A Minibinder for a Putative Pterin-4-alpha-carbinolamine Dehydratase

A loop histidine lay between a helix and an exposed strand edge in the site studied here, on a putative pterin-4-alpha-carbinolamine dehydratase from unclassified Armatimonadota. All structures and binding effects described were computed, and none was tested by experiment.

Target sequence: MERRKLDPHEIETMLPTLGGWSYNGEQIRKTFKFGSYKDGLVFAVAVGQLADRMDHHPDLFIGYQRVEVGLNTHDLGGISTFDFELARQIESLV

Starting binder, 85 residues: DSKIYEMLASETFERKNDTYELHVFFLKDDKGKYLVFHLESSNGDSTTIKIPEAFLKDPEGKKETFEGLKQFAKLYGVEIKFNNN

Predicted structure:
């Protein structure tokens, strides 16, 4: 997979393929819900495993029975193909 | 605007071809107080895990939170020791 920055049109086109993700101008984001706080923590560790394997990492907010995931590519100054690939892999966890 | 008000752990380590910095700290901003786990690589990539401090008022929530962060650090081969118990 080529690691490249996406333009706004490409982001708009690719978002619907993920289901429930949105773009706030800075990150693509989704909130995942769980039956317990502990299950959210377990999910976060699993996401960390995927991120480490891909050498590409998200930001996480772990709230009550939910985890908010945010993805962008800092050195490219935007959203990249890797943000979408990691999002796709994260979706396979649920 | 945000301010770090307590540092709990700080580690620098090498992994594969990169240098990583791991910091665990308490942060406050206009919206609240948070426990933060920040991992940054020399390649420019980073991850931030942010957890409301309110969940740490409950002893079970506090235990689950710190065990979770230790498990996250273990992915990188780091066994963190927090400055407070």
């Amino acid at each position: 997979m080529e690691r490249r920055k996406l333009d706004p049109h490409e982001i708009e086109t690719m978002l619907p393929t993920l289901g429930g993700w949105s773009y706030n101008g800075e990150q693509i984001r989704k909130t995942f819900k769980f039956g317990s706080y502990k299950d959210g923590l377990v999910f976060a560790v699993a996401v960390g495993q995927l991120a480490d394997r891909m050498d590409h990492h998200p930001d996480l907010f772990i709230g009550y029975q939910r985890v908010e995931v945010g993805l962008n590519t800092h050195d490219l100054g935007g959203i990249s193909t890797f943000d979408f690939e990691l999002a796709r892999q994260i979706e396979s966890l649920v | 605007d945000s301010k770090i008000y307590e540092m709990l752990a700080s580690e620098t380590f090498e992994r594969k071809n990169d240098t990583y910095e791991l910091h665990v700290f308490f942060l406050k901003d206009d919206k609240g107080k948070y426990l933060v786990f920040h991992l940054e690589s020399s390649n420019g990539d980073s991850t931030t895990i942010k957890i409301p401090e309110a969940f740490l008022k409950d002893p079970e929530g506090k235990k689950e939170t710190f065990e979770g962060l230790k498990q996250f650090a273990k992915l990188y081969g780091v066994e963190i020791k927090f400055n407070n118990n």

That histidine, His57 of the target, initially contacted binder residues Asp45, Thr47 and Tyr76. The binder's fourth strand paired with target Asp59 to Ile62, while its second helix lay against the target surface running from Tyr37 to Asp52. Each binder mutant was made from, and compared with, the best design so far, termed the template.

The first mutation was phenylalanine 72 to leucine, replacing a ring in the second helix that rested on target Ala44 and Gly48. This mutant was predicted to be a far weaker binder than the template. The leucine contacted target Val45 instead, and binder Tyr20 gained a hydrogen bond to target Asp55. Alanine and glycine leave a shallow hollow on a helix, which the broad ring probably filled better.

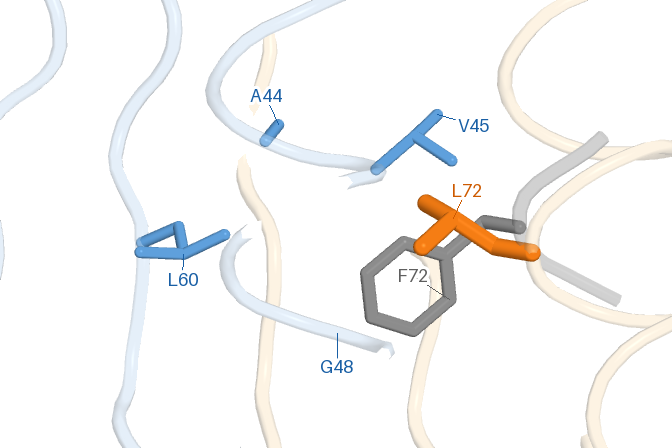
Phenylalanine 72 to leucine near target Ala44, Val45, Gly48 and Leu60, with the old side chain gray, the new one orange and target residues blue. Here and below, any dashes link polar atoms that lie close in one sampled model; the discussion ignores those that don't recur across predictions.

In the first helix, where the binder leaned on target Tyr37, Gly63 and Tyr64, the mutation was phenylalanine 55 to leucine. With this swap, the binder ended up stronger in the prediction, and the mutant became the template. Leucine kept the same partners, so the contacts did not explain the gain, although a smaller side chain may have fitted more easily.

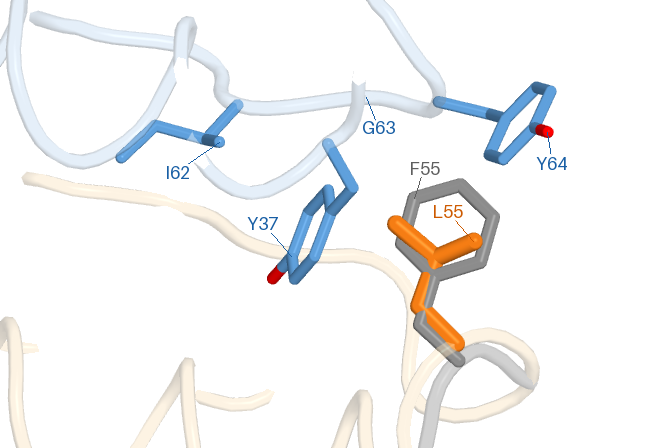
Phenylalanine 55 to leucine beside target Tyr37, Ile62, Gly63 and Tyr64.

Tyrosine 20 to arginine altered a second-strand residue that only grazed target Asp55. Binding was expected to decrease relative to the template. Despite its complementary charge, the arginine found no lasting partner. Binder Ser46 gained a hydrogen bond to target His74 and binder Phe72 added nonpolar contacts, neither of which explained a loss. The tyrosine may have helped support the binder's own sheet.

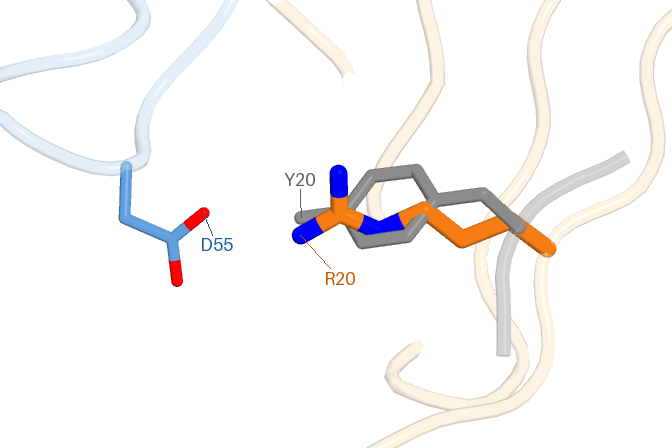
Tyrosine 20 to arginine near target Asp55.

Glutamate 64 to glutamine was combined with phenylalanine 72 to isoleucine, both in the second helix. The glutamate had brushed target Tyr37, Lys38 and Leu41, and the ring had covered target Ala44 and Gly48. The double mutant was a weaker predicted binder than the template. Glutamine lay against target Lys38, isoleucine met target Val45, and binder Asp45 lost part of its hold on target His57. The resemblance to leucine at position 72 implicated the missing ring, though the mutations were not separated.

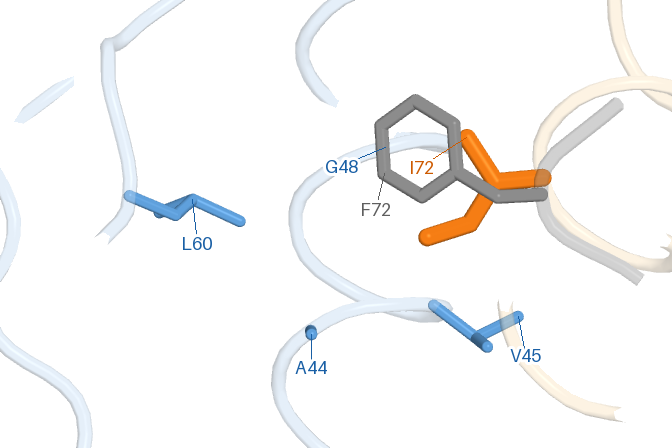
Phenylalanine 72 to isoleucine near target Ala44, Val45, Gly48 and Leu60.

Arginine 15 to leucine, in the first strand, removed the side chain that formed a salt bridge with target Asp52. It was accompanied by glutamate 64 to isoleucine, at the loose contact with target Tyr37, Lys38 and Leu41. These swaps left the binder far weaker in the prediction. No reliable bound arrangement emerged. Loss of the charge pair was a plausible cause, but the isoleucine could also have contributed.

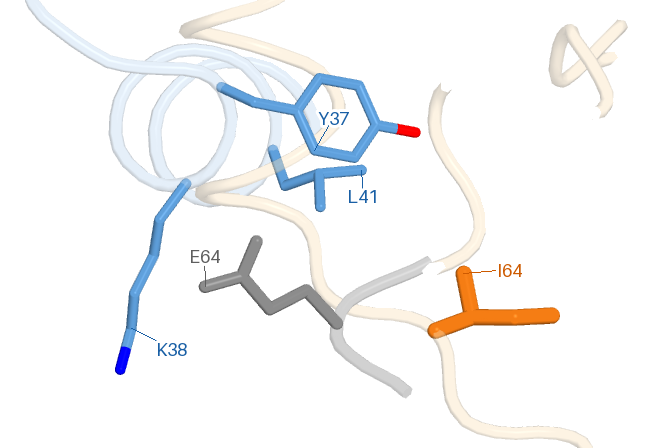
Glutamate 64 to isoleucine, laid onto the template's pose, near target Tyr37, Lys38 and Leu41.

Another mutant joined threonine 48 to glycine with threonine 65 to valine. The backbone of binder Thr48 had hydrogen-bonded to target Asp59 and Leu60, and binder Thr65 to target Tyr37. Computed binding fell sharply, and the binder could not be placed with confidence. Glycine may have loosened the pairing strand, while valine mimics threonine's shape without its hydroxyl. Either could have been responsible.

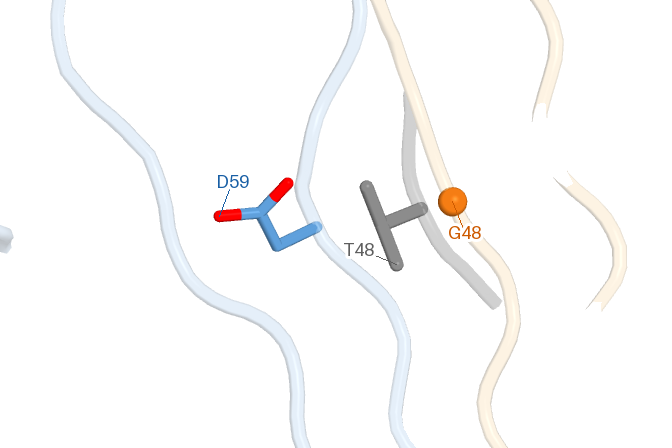
Threonine 48 to glycine beside target Asp59.

Aspartate 45 to valine changed a fourth-strand residue that lay against target His57 and hydrogen-bonded to it, close to the like charge of target Asp55. This mutant was predicted to bind about as well as the template, which was retained. Valine kept the packing on the histidine and gave up the hydrogen bonds. Relief of charge repulsion perhaps offset their loss.

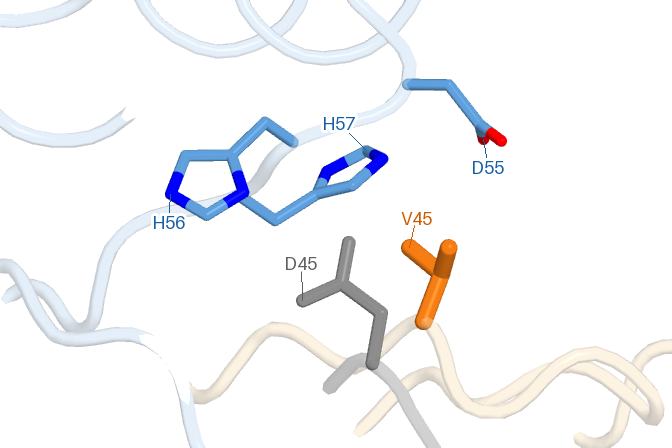
Aspartate 45 to valine beside target Asp55, His56 and His57.

Glutamate 64 to leucine was paired with leucine 75 to isoleucine. In the second helix, the glutamate had only skimmed target Tyr37, Lys38 and Leu41, whereas the original leucine sat on target Gly48 and Gln49. Swapping in both gave a stronger predicted binder, which became the template. Binder Leu64 settled against target Tyr37 and Lys38, and binder Ile75 extended its contacts to target Asp52. Closer packing at both sites probably helped, since even lysine offers a nonpolar stem, but their shares were unknown.

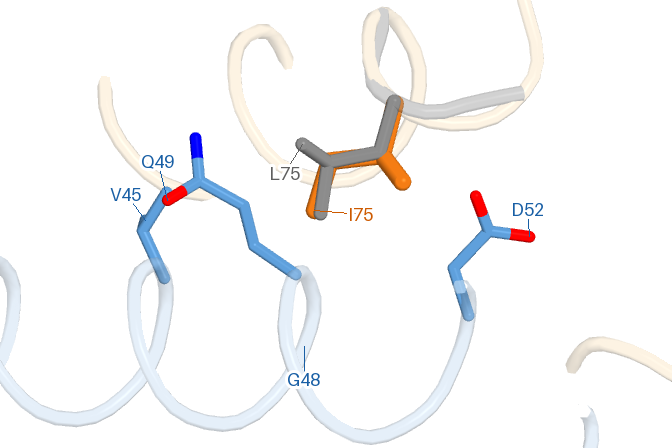
Leucine 75 to isoleucine near target Val45, Gly48, Gln49 and Asp52.

Glycine 44 to isoleucine, at a fourth-strand position in faint contact with target His74, was tested with isoleucine 75 to arginine, on the patch formed by target Gly48, Gln49 and Asp52. Binding was expected to drop far below that of the template, and no dependable complex was obtained. A branched side chain may have crowded the glycine's position, or the long, charged arginine may have disrupted the close fit between helices.

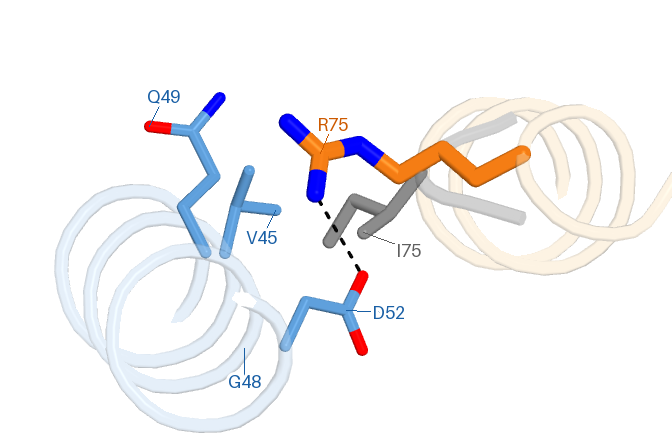
Isoleucine 75 to arginine near target Val45, Gly48, Gln49 and Asp52.

Tyrosine 20 to aspartate and glycine 68 to asparagine altered two marginal contacts, with target Asp55 and Val45 respectively. This mutant was a much weaker predicted binder than the template, and its placement was uncertain. Such light contacts explained little. Possible causes included losing the tyrosine's support, bringing one acid near another, and adding bulk where the second helix approached the target.

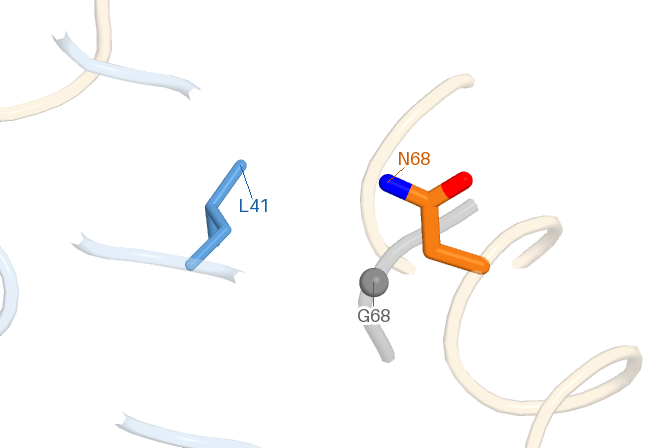
Glycine 68 to asparagine, laid onto the template's pose, near target Leu41.

Lysine 50 to tyrosine concerned a fourth-strand residue whose backbone paired with target Leu60 and Ile62 and whose side chain lay on target Phe61. After the swap, the binder was modeled as binding much like the template, which stayed in place. Tyrosine preserved all these interactions, suggesting that the backbone mattered most and that either a lysine stem or a ring could cover the phenylalanine.

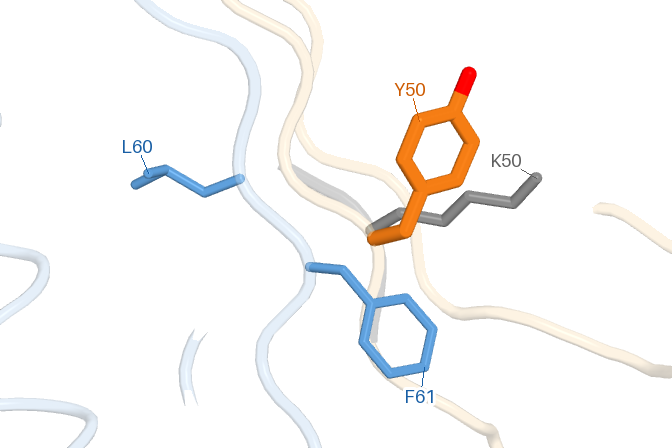
Lysine 50 to tyrosine beside target Leu60 and Phe61.

Arginine 15 to glutamate reversed the charge of the residue paired with target Asp52. Predicted binding decreased steeply, leaving no credible pose. Attraction had presumably become repulsion. This single mutation, consistent with the earlier mutant carrying leucine there, supported a need for positive charge at position 15.

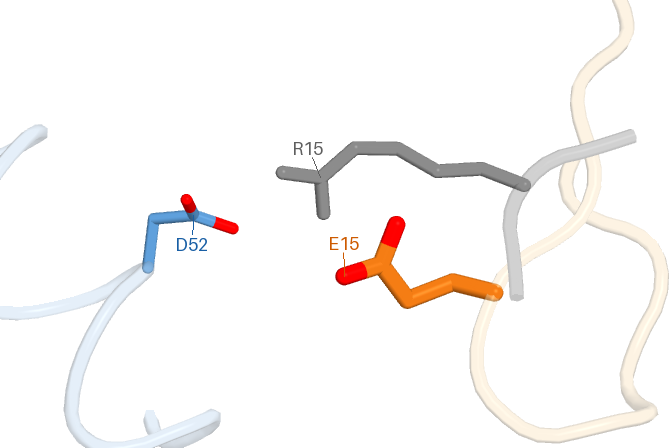
Arginine 15 to glutamate, laid onto the template's pose, near target Asp52.

Phenylalanine 72 to leucine was next combined with tyrosine 76 to glutamate. In this template the phenylalanine contacted target Ala44, Val45 and Leu60, while the tyrosine lay on target Asp52 and His57 and hydrogen-bonded to the latter. The mutant was predicted to be a far weaker binder, with no trustworthy arrangement on the target. Leucine alone had already been costly, so any further penalty from placing glutamate near target Asp52 remained conjectural.

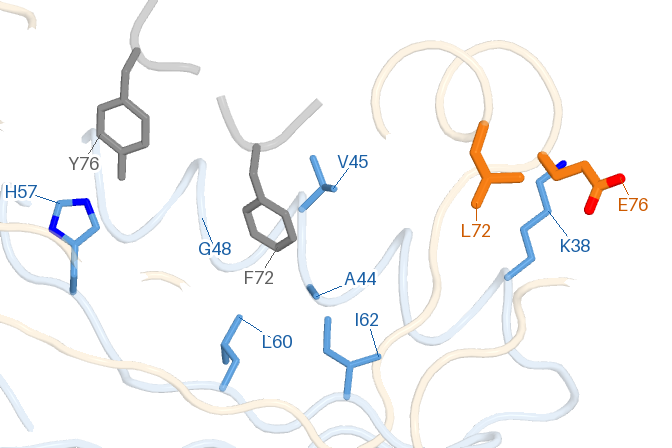
Phenylalanine 72 to leucine and tyrosine 76 to glutamate, laid onto the template's pose, near target Ala44, Val45, Gly48, His57 and Leu60.

Tyrosine 20 to glutamate was made together with aspartate 45 to asparagine. Both original residues were near target Asp55, and the aspartate also hydrogen-bonded to target His57. With these swaps, the binder ended up much weaker by computation and could not be reliably positioned. Because position 45 had tolerated valine, and every mutant lacking binder Tyr20 had fared worse, the glutamate was the likelier cause, though this was not established.

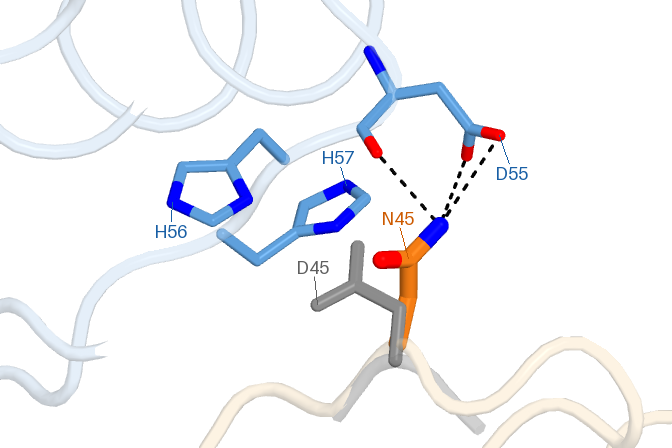
Aspartate 45 to asparagine beside target Asp55, His56 and His57.

Serine 41 to isoleucine, at a third-strand position with no persistent target contact, was coupled with glycine 61 to isoleucine, in the second helix just within reach of target Tyr37. Binding was expected to increase, and this mutant became the template. Binder Ile41 lightly touched target His57, while binder Ile61 packed against target Tyr37 and Tyr64, and binder Leu55 lost contact with the former. Binder Lys16 also gained a salt bridge to target Asp55. Covering the tyrosines offered a likely explanation, but neither mutation was tested alone.

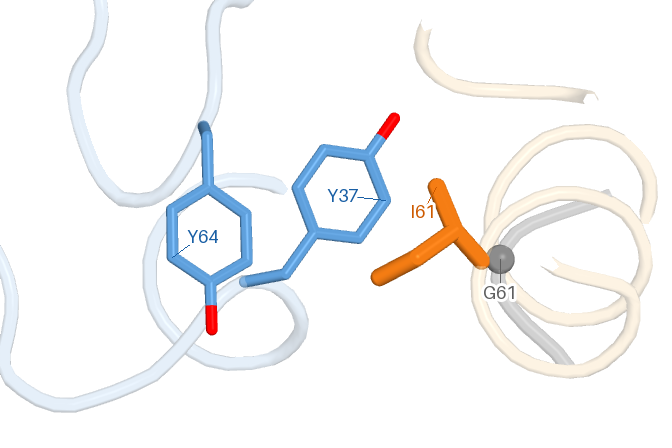
Glycine 61 to isoleucine beside target Tyr37 and Tyr64.

Isoleucine 61 to leucine changed the branching of the side chain resting on target Tyr37 and Tyr64. The mutant was essentially no different from the template in predicted binding and was not carried forward. Leucine touched both rings, and binder Leu55 regained target Tyr37, suggesting that either aliphatic shape would serve.

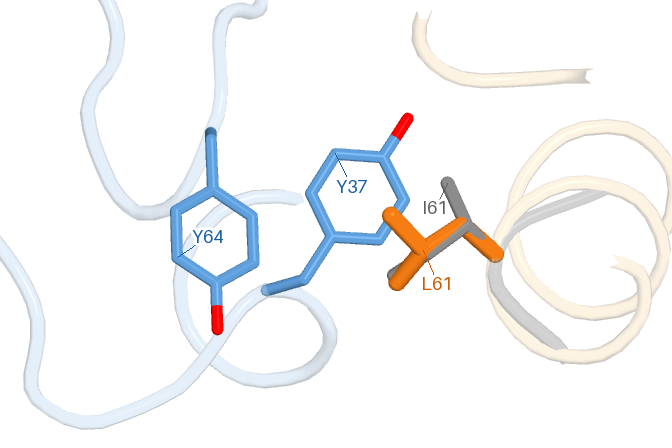
Isoleucine 61 to leucine beside target Tyr37 and Tyr64.

The best design overall thus carried Ile41, Leu55, Ile61, Leu64 and Ile75. Its interface was modeled with confidence, and it was predicted to bind far better than the starting design.

Final sequence: DSKIYEMLASETFERKNDTYELHVFFLKDDKGKYLVFHLEISNGDSTTIKIPEALLKDPEIKKLTFEGLKQFAKIYGVEIKFNNN

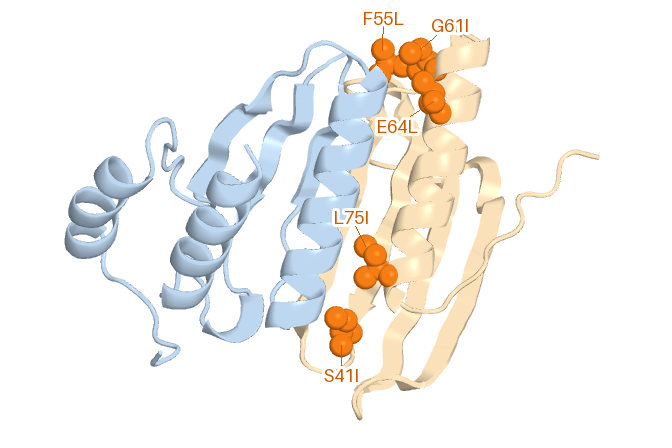
The final complex, with the target pale blue, the binder pale orange and side chains differing from the start shown as orange spheres.

Taken together, the predictions favored a binder whose residues 48 to 50 paired with the strand edge at target Asp59 to Ile62, with Phe72 over the hollow at target Ala44 and Gly48 and Arg15 opposite target Asp52. They favored aliphatic side chains at binder positions 55, 61 and 64, around target Tyr37, Lys38 and Tyr64, and at position 75 against the target helix, although only Leu55 improved the design in isolation. Binder positions 45 and 50 tolerated valine and tyrosine respectively. The clearest changes to avoid were shrinking the ring at binder position 72, reversing the charge at 15 and replacing Tyr20 with a charged residue. On weaker evidence from double mutants, the predictions also favored keeping binder Gly44, Thr48, Thr65, Gly68 and Tyr76, and avoiding new acidic side chains near target Asp52 and Asp55.